The starting design is a 125-residue nanobody set against a BrnT family toxin from Alphaproteobacteria. Every structure here is a model, and every verdict on binding is a computed prediction, not a measurement.

Target: MKIAFDPAKDASNIAKHGLSLGGFHGFDTDVVAIVDDRFDYGETRFQARGRINGIGYCVIYVETDEGVRVISVRRAHDKEMRRYE

Starting nanobody: QVQLQESGGGLVQAGGSLRLSCAASGRTSRIFAIGWFRQAPGKEREFVAAIRWINGRTKYVDSVKGRFTISRDNSKNTVYLEMNSLKPEDTAVYYCGAKTLLLSFSMEPGRIDYWGQGTQVTVSS

A model of the two together, with the target as the first chain:
Amino acid sequence: MKIAFDPAKDASNIAKHGLSLGGFHGFDTDVVAIVDDRFDYGETRFQARGRINGIGYCVIYVETDEGVRVISVRRAHDKEMRRYE
Amino acid sequence: QVQLQESGGGLVQAGGSLRLSCAASGRTSRIFAIGWFRQAPGKEREFVAAIRWINGRTKYVDSVKGRFTISRDNSKNTVYLEMNSLKPEDTAVYYCGAKTLLLSFSMEPGRIDYWGQGTQVTVSS
Repeated sequence: MKIAFDPAKDASNIAKHGLSLGGFHGFDTDVVAIVDDRFDYGETRFQARGRINGIGYCVIYVETDEGVRVISVRRAHDKEMRRYE
Repeated sequence: QVQLQESGGGLVQAGGSLRLSCAASGRTSRIFAIGWFRQAPGKEREFVAAIRWINGRTKYVDSVKGRFTISRDNSKNTVYLEMNSLKPEDTAVYYCGAKTLLLSFSMEPGRIDYWGQGTQVTVSS
């Protein structure tokens, strides 16, 4: 499986959230991915929440033939995380 | 879409060693993690060891740490479990399992998408 990202999205994610998309290698915890249907993106996007080294994150991604392409990564507060845990 | 085949099981005396192999075929490009599990008679299938495909991160159940090593062949879709210092309580059917859908390294049996058929490991005292 490969985890890919668009360099323009990576730069935007660093500017917005202080996190590189290239640093995401999966969650340590169980997650449930849901379809992100807030907009018509022209592709199916998934939203997943999980913890990495105890810290909560929310990741937006698409499935690809070789794995996934990551769109955004942000920290998620404990209150948000408890809704999905 | 993913097939898993275990091999390398057998009968060994306590203190001995075995190497299990898990060969993956089919649509292997979506494998996130492969794990080894074991099931003794009358017990539930339990986690033993796992390897995350993209960066080779590993995890182990405490009872096998220092004795078992999980690894993968970079050129093949094959995962190995090197088992050293085997004990009678390691006796079980060993299964490999693959996760393909969730980006989660939590290796609960209920979260495994594909299973192998299992290979028997018997450790005599």

Numbering runs sequentially along each chain. CDR1 lies along the target's M1 and reaches its E63–D65, while CDR2 meets target I3, H25 and D28. CDR3 follows the target loop from F27 to V31 and sets the binder's L103 among target M1, F24, Y61 and V68. Each mutant is made from and compared with the incumbent, the best design so far. Substitutions are always in the binder.

We begin with F32→Q + R52→Q + N55→T. F32 rests on target M1 and G26, R52 bonds to the target's H25 backbone and pairs with its D28, and N55 grazes that histidine. The calculation disfavors the mutant. No reliable pose emerges; losing an aromatic contact and a salt bridge together may be responsible.

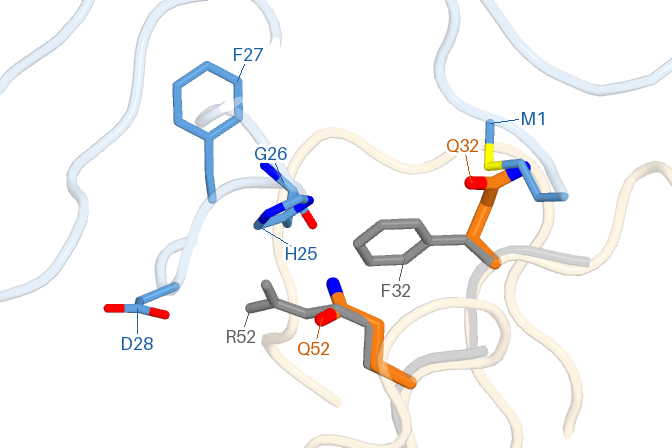
F32→Q and R52→Q overlaid on the earlier pose near target M1, H25 and D28, with old side chains gray, new ones orange and target residues blue. Only one of the repeated predictions is pictured each time, with dashes for its possible hydrogen bonds; the description keeps to bonds found in a majority of the models.

In R30→D + I54→Q, the arginine has a salt bridge to target E63 and a bond to the T64 backbone, and the isoleucine leans on target I3. This pair is disfavored, and its placement is uncertain. Either the charge reversal or the lost hydrophobic contact could contribute.

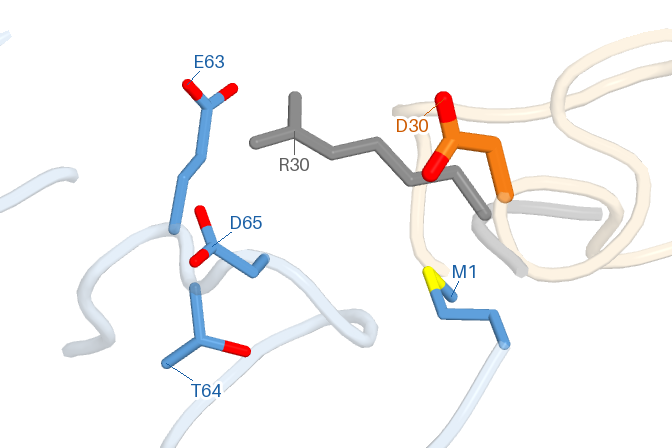
R30→D near target E63, T64 and D65.

K99→N + L102→P alters CDR3, where K99 brushes target D30 and L102 lies against target V31. The calculation strongly favors it, making it the incumbent. N99 has no persistent partner, but P102 meets target Y61, E63 and V68. The binder's L103 trades target M1 and V68 for I3, and its R52 and K59 gain bonds to the target backbone. Proline may stiffen the loop in a useful shape, though its effect is not isolated.

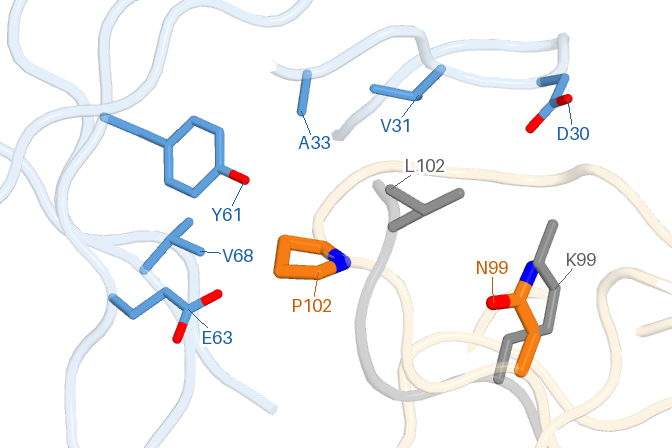
L102→P and K99→N with target D30, V31, Y61, E63 and V68.

F32→A + L103→T shrinks two side chains. F32 touches target M1, while L103 sits among target I3, F24, G26, F27 and Y61 and bonds to F27 backbone to backbone. The mutant is strongly disfavored. It cannot be placed with confidence, plausibly because threonine is too short and polar for that hydrophobic site.

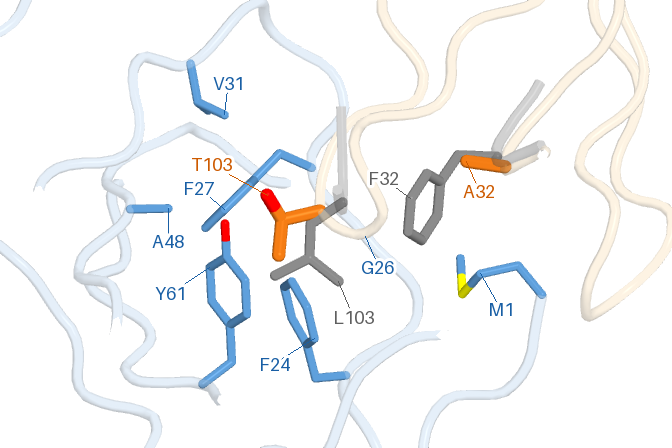
L103→T and F32→A with target M1, F24, F27 and Y61.

Next is R52→H + F105→L. R52 now bonds to the backbone of target H25 and F27; F105 lies over target D28 and shares a backbone bond with T29. The calculation strongly disfavors these substitutions and gives no dependable pose. Histidine probably lacks arginine's reach, but the leucine may also contribute.

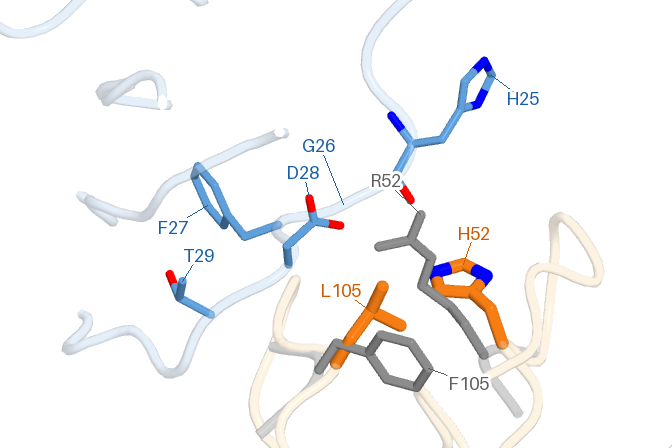
F105→L and R52→H along target H25–T29.

I54→T + N55→D + R57→K reworks CDR2. I54 contacts target M1, I3 and H25, N55 skims H25, and R57 pairs with target D28. This mutant is favored and becomes the incumbent. T54 keeps target I3 and bonds to the H25 backbone, which the binder's R52 releases. D55 settles against that histidine, and K57 preserves the salt bridge. Threonine's methyl and hydroxyl seem to suit this partly polar edge.

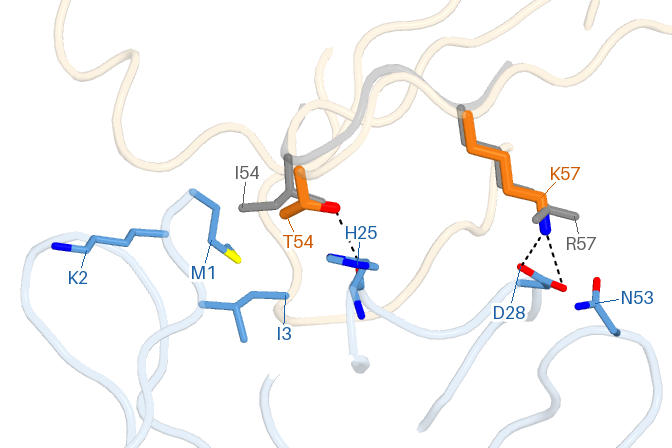
I54→T and R57→K with target I3, H25, D28 and N53.

L103→S + R111→S replaces the leucine in the hydrophobic site and an arginine paired with target D30. It is strongly disfavored, with no trustworthy pose. Serine can neither fill the site nor supply the charge, and either loss could matter.

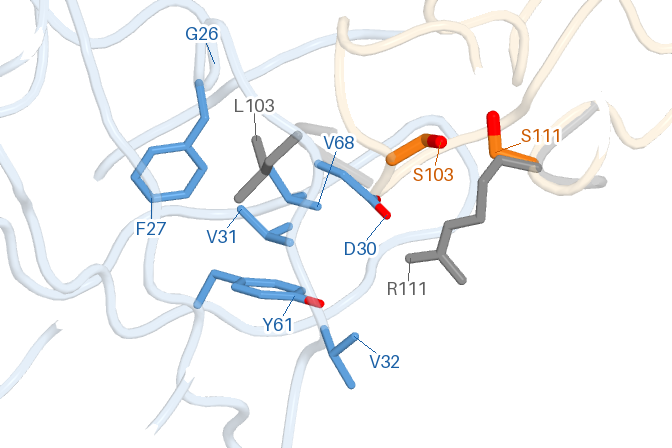
L103→S and R111→S overlaid on the earlier pose near target F27, D30, Y61 and V68.

In R30→D + S106→T, the arginine by now holds only the target's T64 backbone, and the serine abuts target D30. The calculation favors the pair, which is carried forward. The binder's D30 just grazes target M1, T106 keeps the serine's contact, and R52 gains contact with target H25. These contacts do not explain the gain. R30→D may cost less than before because its salt bridge is already gone.

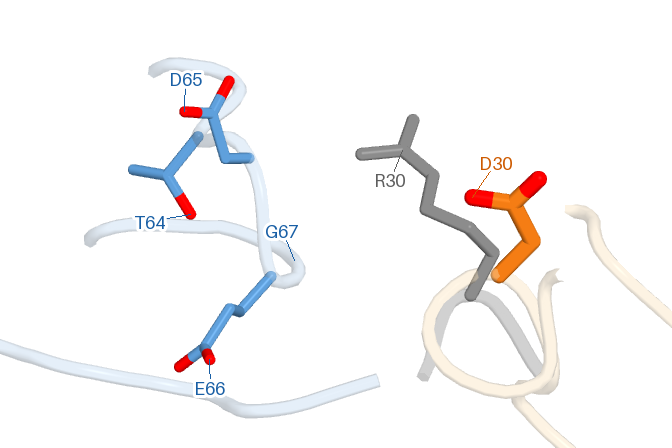
R30→D beside target T64–G67.

F32→L + F105→H exchanges two phenylalanines. The first covers target M1 and G26; the second lies on target D28, with backbone bonds to F27 and T29. The result is strongly disfavored and the binding mode unresolved. Reduced hydrophobic surface at either position is a possible cause.

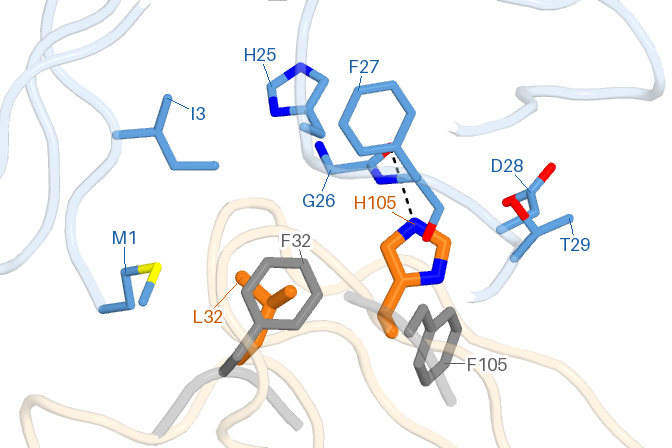
F105→H and F32→L with target M1, G26 and F27–T29.

S29→A + F105→R changes the same residue over target D28, plus a serine whose backbone bonds to target M1. The calculation strongly disfavors it. With no credible pose, there is no sign that the new arginine profits from the nearby aspartate.

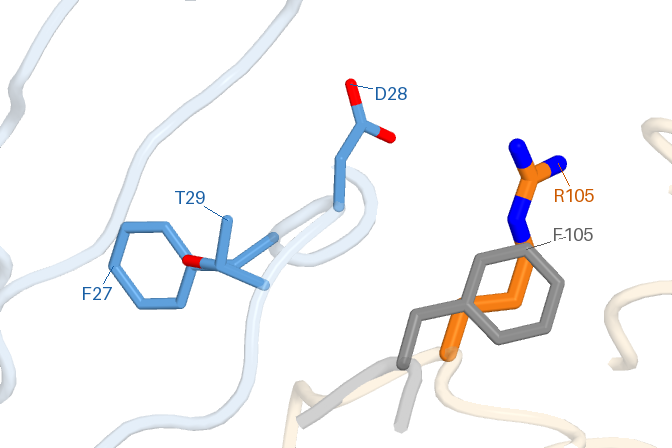
F105→R beside target F27, D28 and T29.

D30→I + K57→R + F105→M involves the binder's light touch on target M1 and two of its contacts with target D28. The calculation is essentially indifferent, so the incumbent stays. I30 remains peripheral, and R57 keeps the salt bridge while bonding to target N53. M105 lies against target F27 and D28 and retains the T29 backbone bond, suggesting that a long nonpolar chain can stand in for the ring.

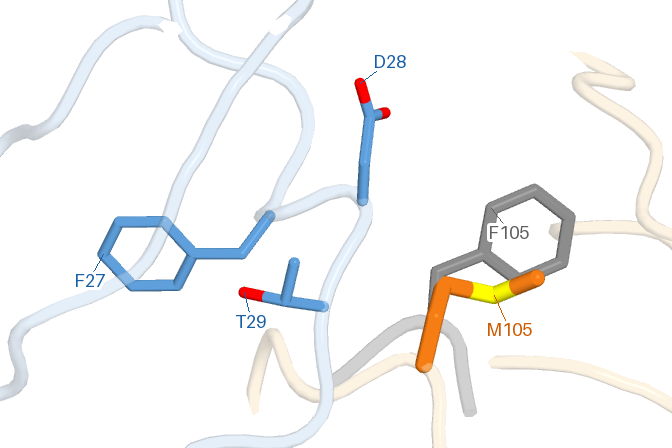
F105→M beside target F27, D28 and T29.

In S29→A + P102→G + T106→A, the serine bonds to the target's M1 backbone, the proline contacts target M1 and Y61, and the threonine meets target D30. This mutant is disfavored. A29 keeps its bond, hinting that F105→R was the greater problem in the earlier pairing, and A106 touches target T29 and D30. G102 scarcely reaches the target, and the binder's L103 loses target I3 and G26, consistent with a slackened loop.

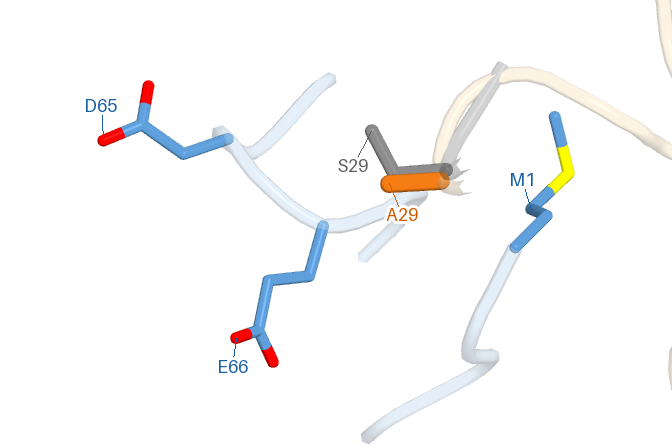
S29→A near target M1, D65 and E66.

I31→L + L103→N changes a residue bonded to target M1 through its backbone and the leucine against target F24, F27 and Y61. It is strongly disfavored by the calculation. The pose is undetermined, and an amide is probably a poor match for those aromatic rings.

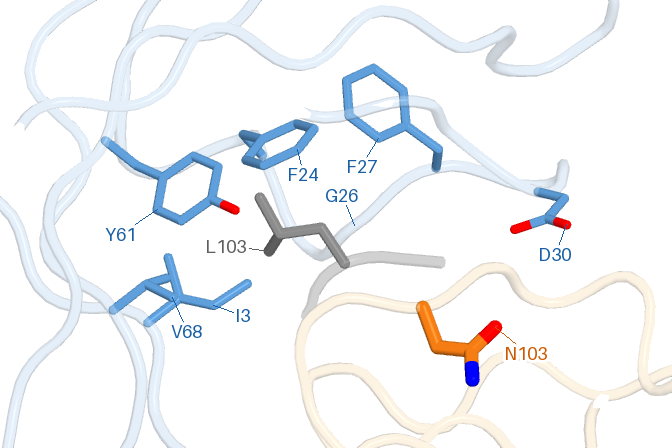
L103→N overlaid on the earlier pose among target I3, F24, F27, Y61 and V68.

L101→G + F105→N + R111→A spans CDR3. L101 brushes target M1 and D30, F105 follows target F27–T29, and R111 pairs with target D30. The calculation strongly disfavors the trio and finds no convincing arrangement. Added flexibility, lost hydrophobic bulk and lost charge cannot be separated here.

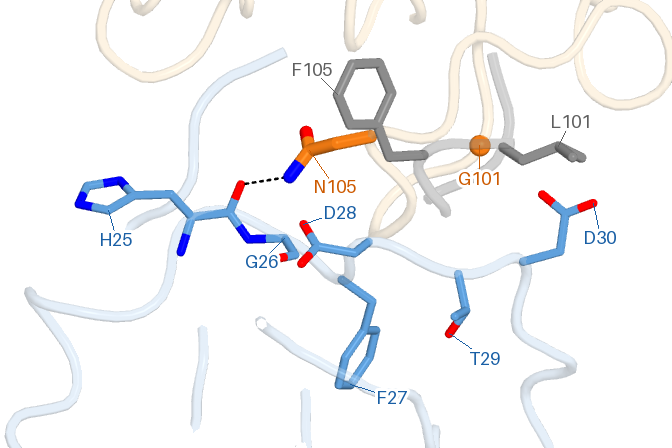
F105→N and L101→G along target H25–D30.

W53→D replaces a tryptophan that only skims target M1. The substitution is favored and joins the incumbent. D53 hydrogen-bonds to the target's M1 backbone, and the binder's R111 gains a bond to the backbone of target V31. This gain belongs to one substitution, probably because a small acceptor serves the chain's amino terminus better than a little-used ring.

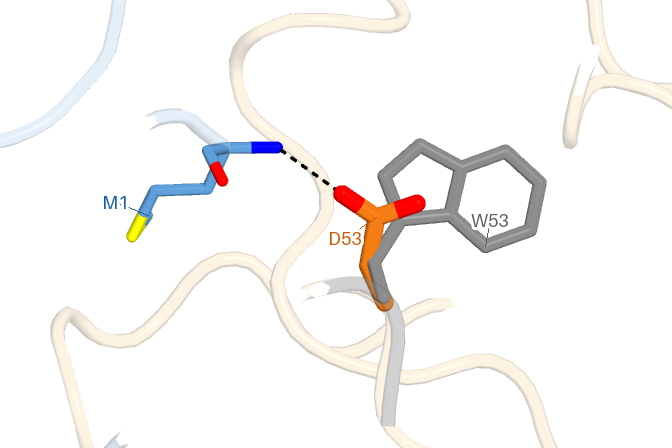
W53→D beside target M1.

In R52→K + P102→A, the arginine lies on target H25, bonds to the G26 and F27 backbone and pairs with D28; the proline contacts target M1 and Y61. The mutant is strongly disfavored. K52 makes only glancing contacts, A102 has no lasting ones, and the binder's L103 again loses target I3 and G26. Charge alone apparently cannot replace arginine's several hydrogen-bond donors, although losing proline may matter as much.

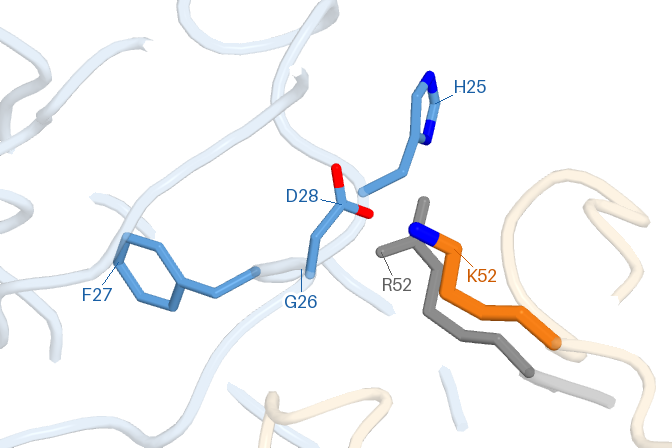
R52→K with target H25–D28.

D55→E + S104→Q lengthens two side chains. D55 touches target H25, and S104 bonds to target D30 and the V31 backbone. The calculation strongly disfavors this. E55 keeps its contact, and Q104 stays with target V31 but loses the bond to D30. The binder's P102 leaves target M1 and Y61, suggesting that the extra bulk displaces CDR3.

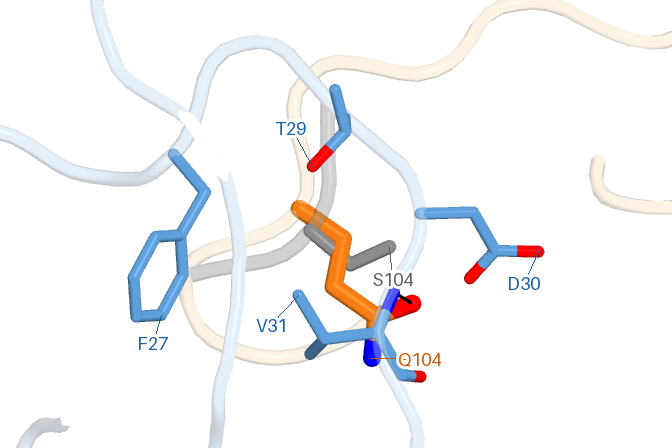
S104→Q with target T29, D30 and V31.

I31→L + D53→M changes two residues bonded to the target's M1 backbone. The pair is disfavored. L31 retains its bond, whereas M53 finds no regular partner and the binder's P102 loses target M1. The missing aspartate is the likelier cause. Since I31→L permits a pose here, L103→N also looks the more damaging half of the earlier pair.

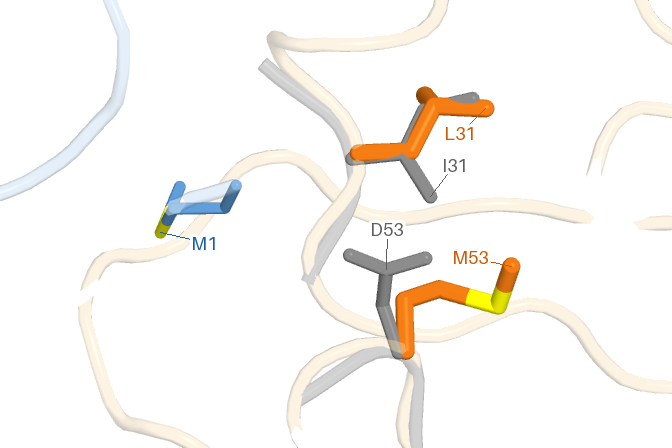
I31→L and D53→M around target M1.

In R27→Y + F105→N, the arginine bonds to the target's D65 backbone, and the phenylalanine lies on target D28 with a backbone bond to T29. The calculation strongly disfavors the mutant. Y27 makes no stable contact, and N105 still touches target D28 but loses the T29 bond. The binder's S104 also lets go of target V31, so CDR3 may be seated less well.

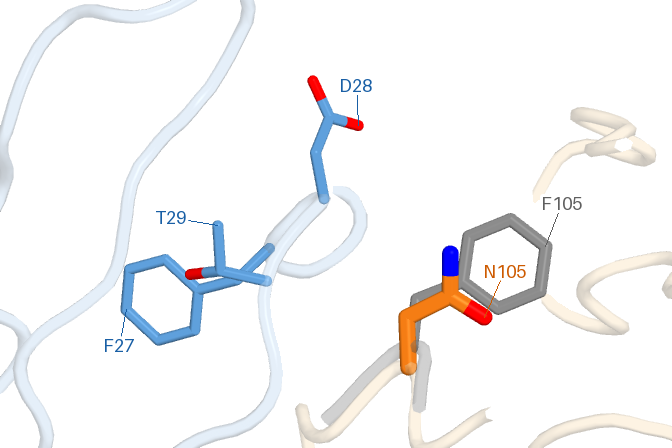
F105→N beside target F27, D28 and T29.

The best design overall carries R30→D + W53→D + I54→T + N55→D + R57→K + K99→N + L102→P + S106→T. The calculation strongly favors it over the start and models its interface confidently.

Final nanobody: QVQLQESGGGLVQAGGSLRLSCAASGRTSDIFAIGWFRQAPGKEREFVAAIRDTDGKTKYVDSVKGRFTISRDNSKNTVYLEMNSLKPEDTAVYYCGANTLPLSFTMEPGRIDYWGQGTQVTVSS

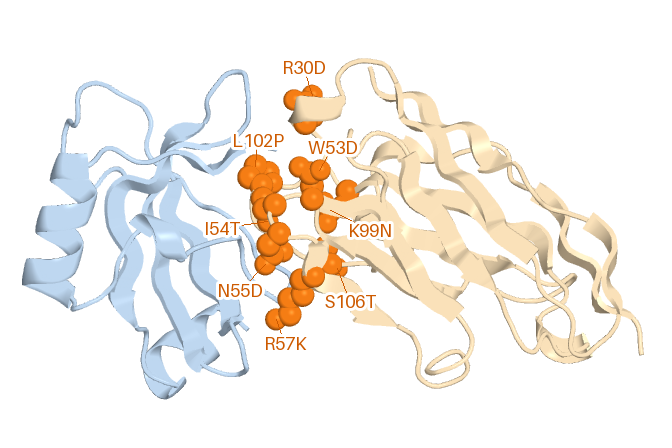
The final complex, with the target pale blue, the binder pale orange and side chains that differ from the start as orange spheres.

The predictions favor a binder that fills the target's hydrophobic site around I3, F24, F27, Y61 and V68 while hydrogen-bonding along its H25–V31 loop. In CDR3, that means leucine at 103, proline at 102, a small hydroxyl at 104, and phenylalanine or perhaps methionine at 105. The target's acids call for positive partners: binder R52 and a lysine or arginine at 57 for D28, and R111 for D30. Around target M1 and H25, the preferred binder has F32, backbone bonds from 29 and 31, and short polar residues at 53–55, with aspartate at 53 the only individually demonstrated predicted gain.

Most of the cautions rest on combined substitutions. The models argue against polar residues at binder positions 103 and 105, glycine or alanine at 102, extra bulk at 104, and giving up F32, R52 or R111.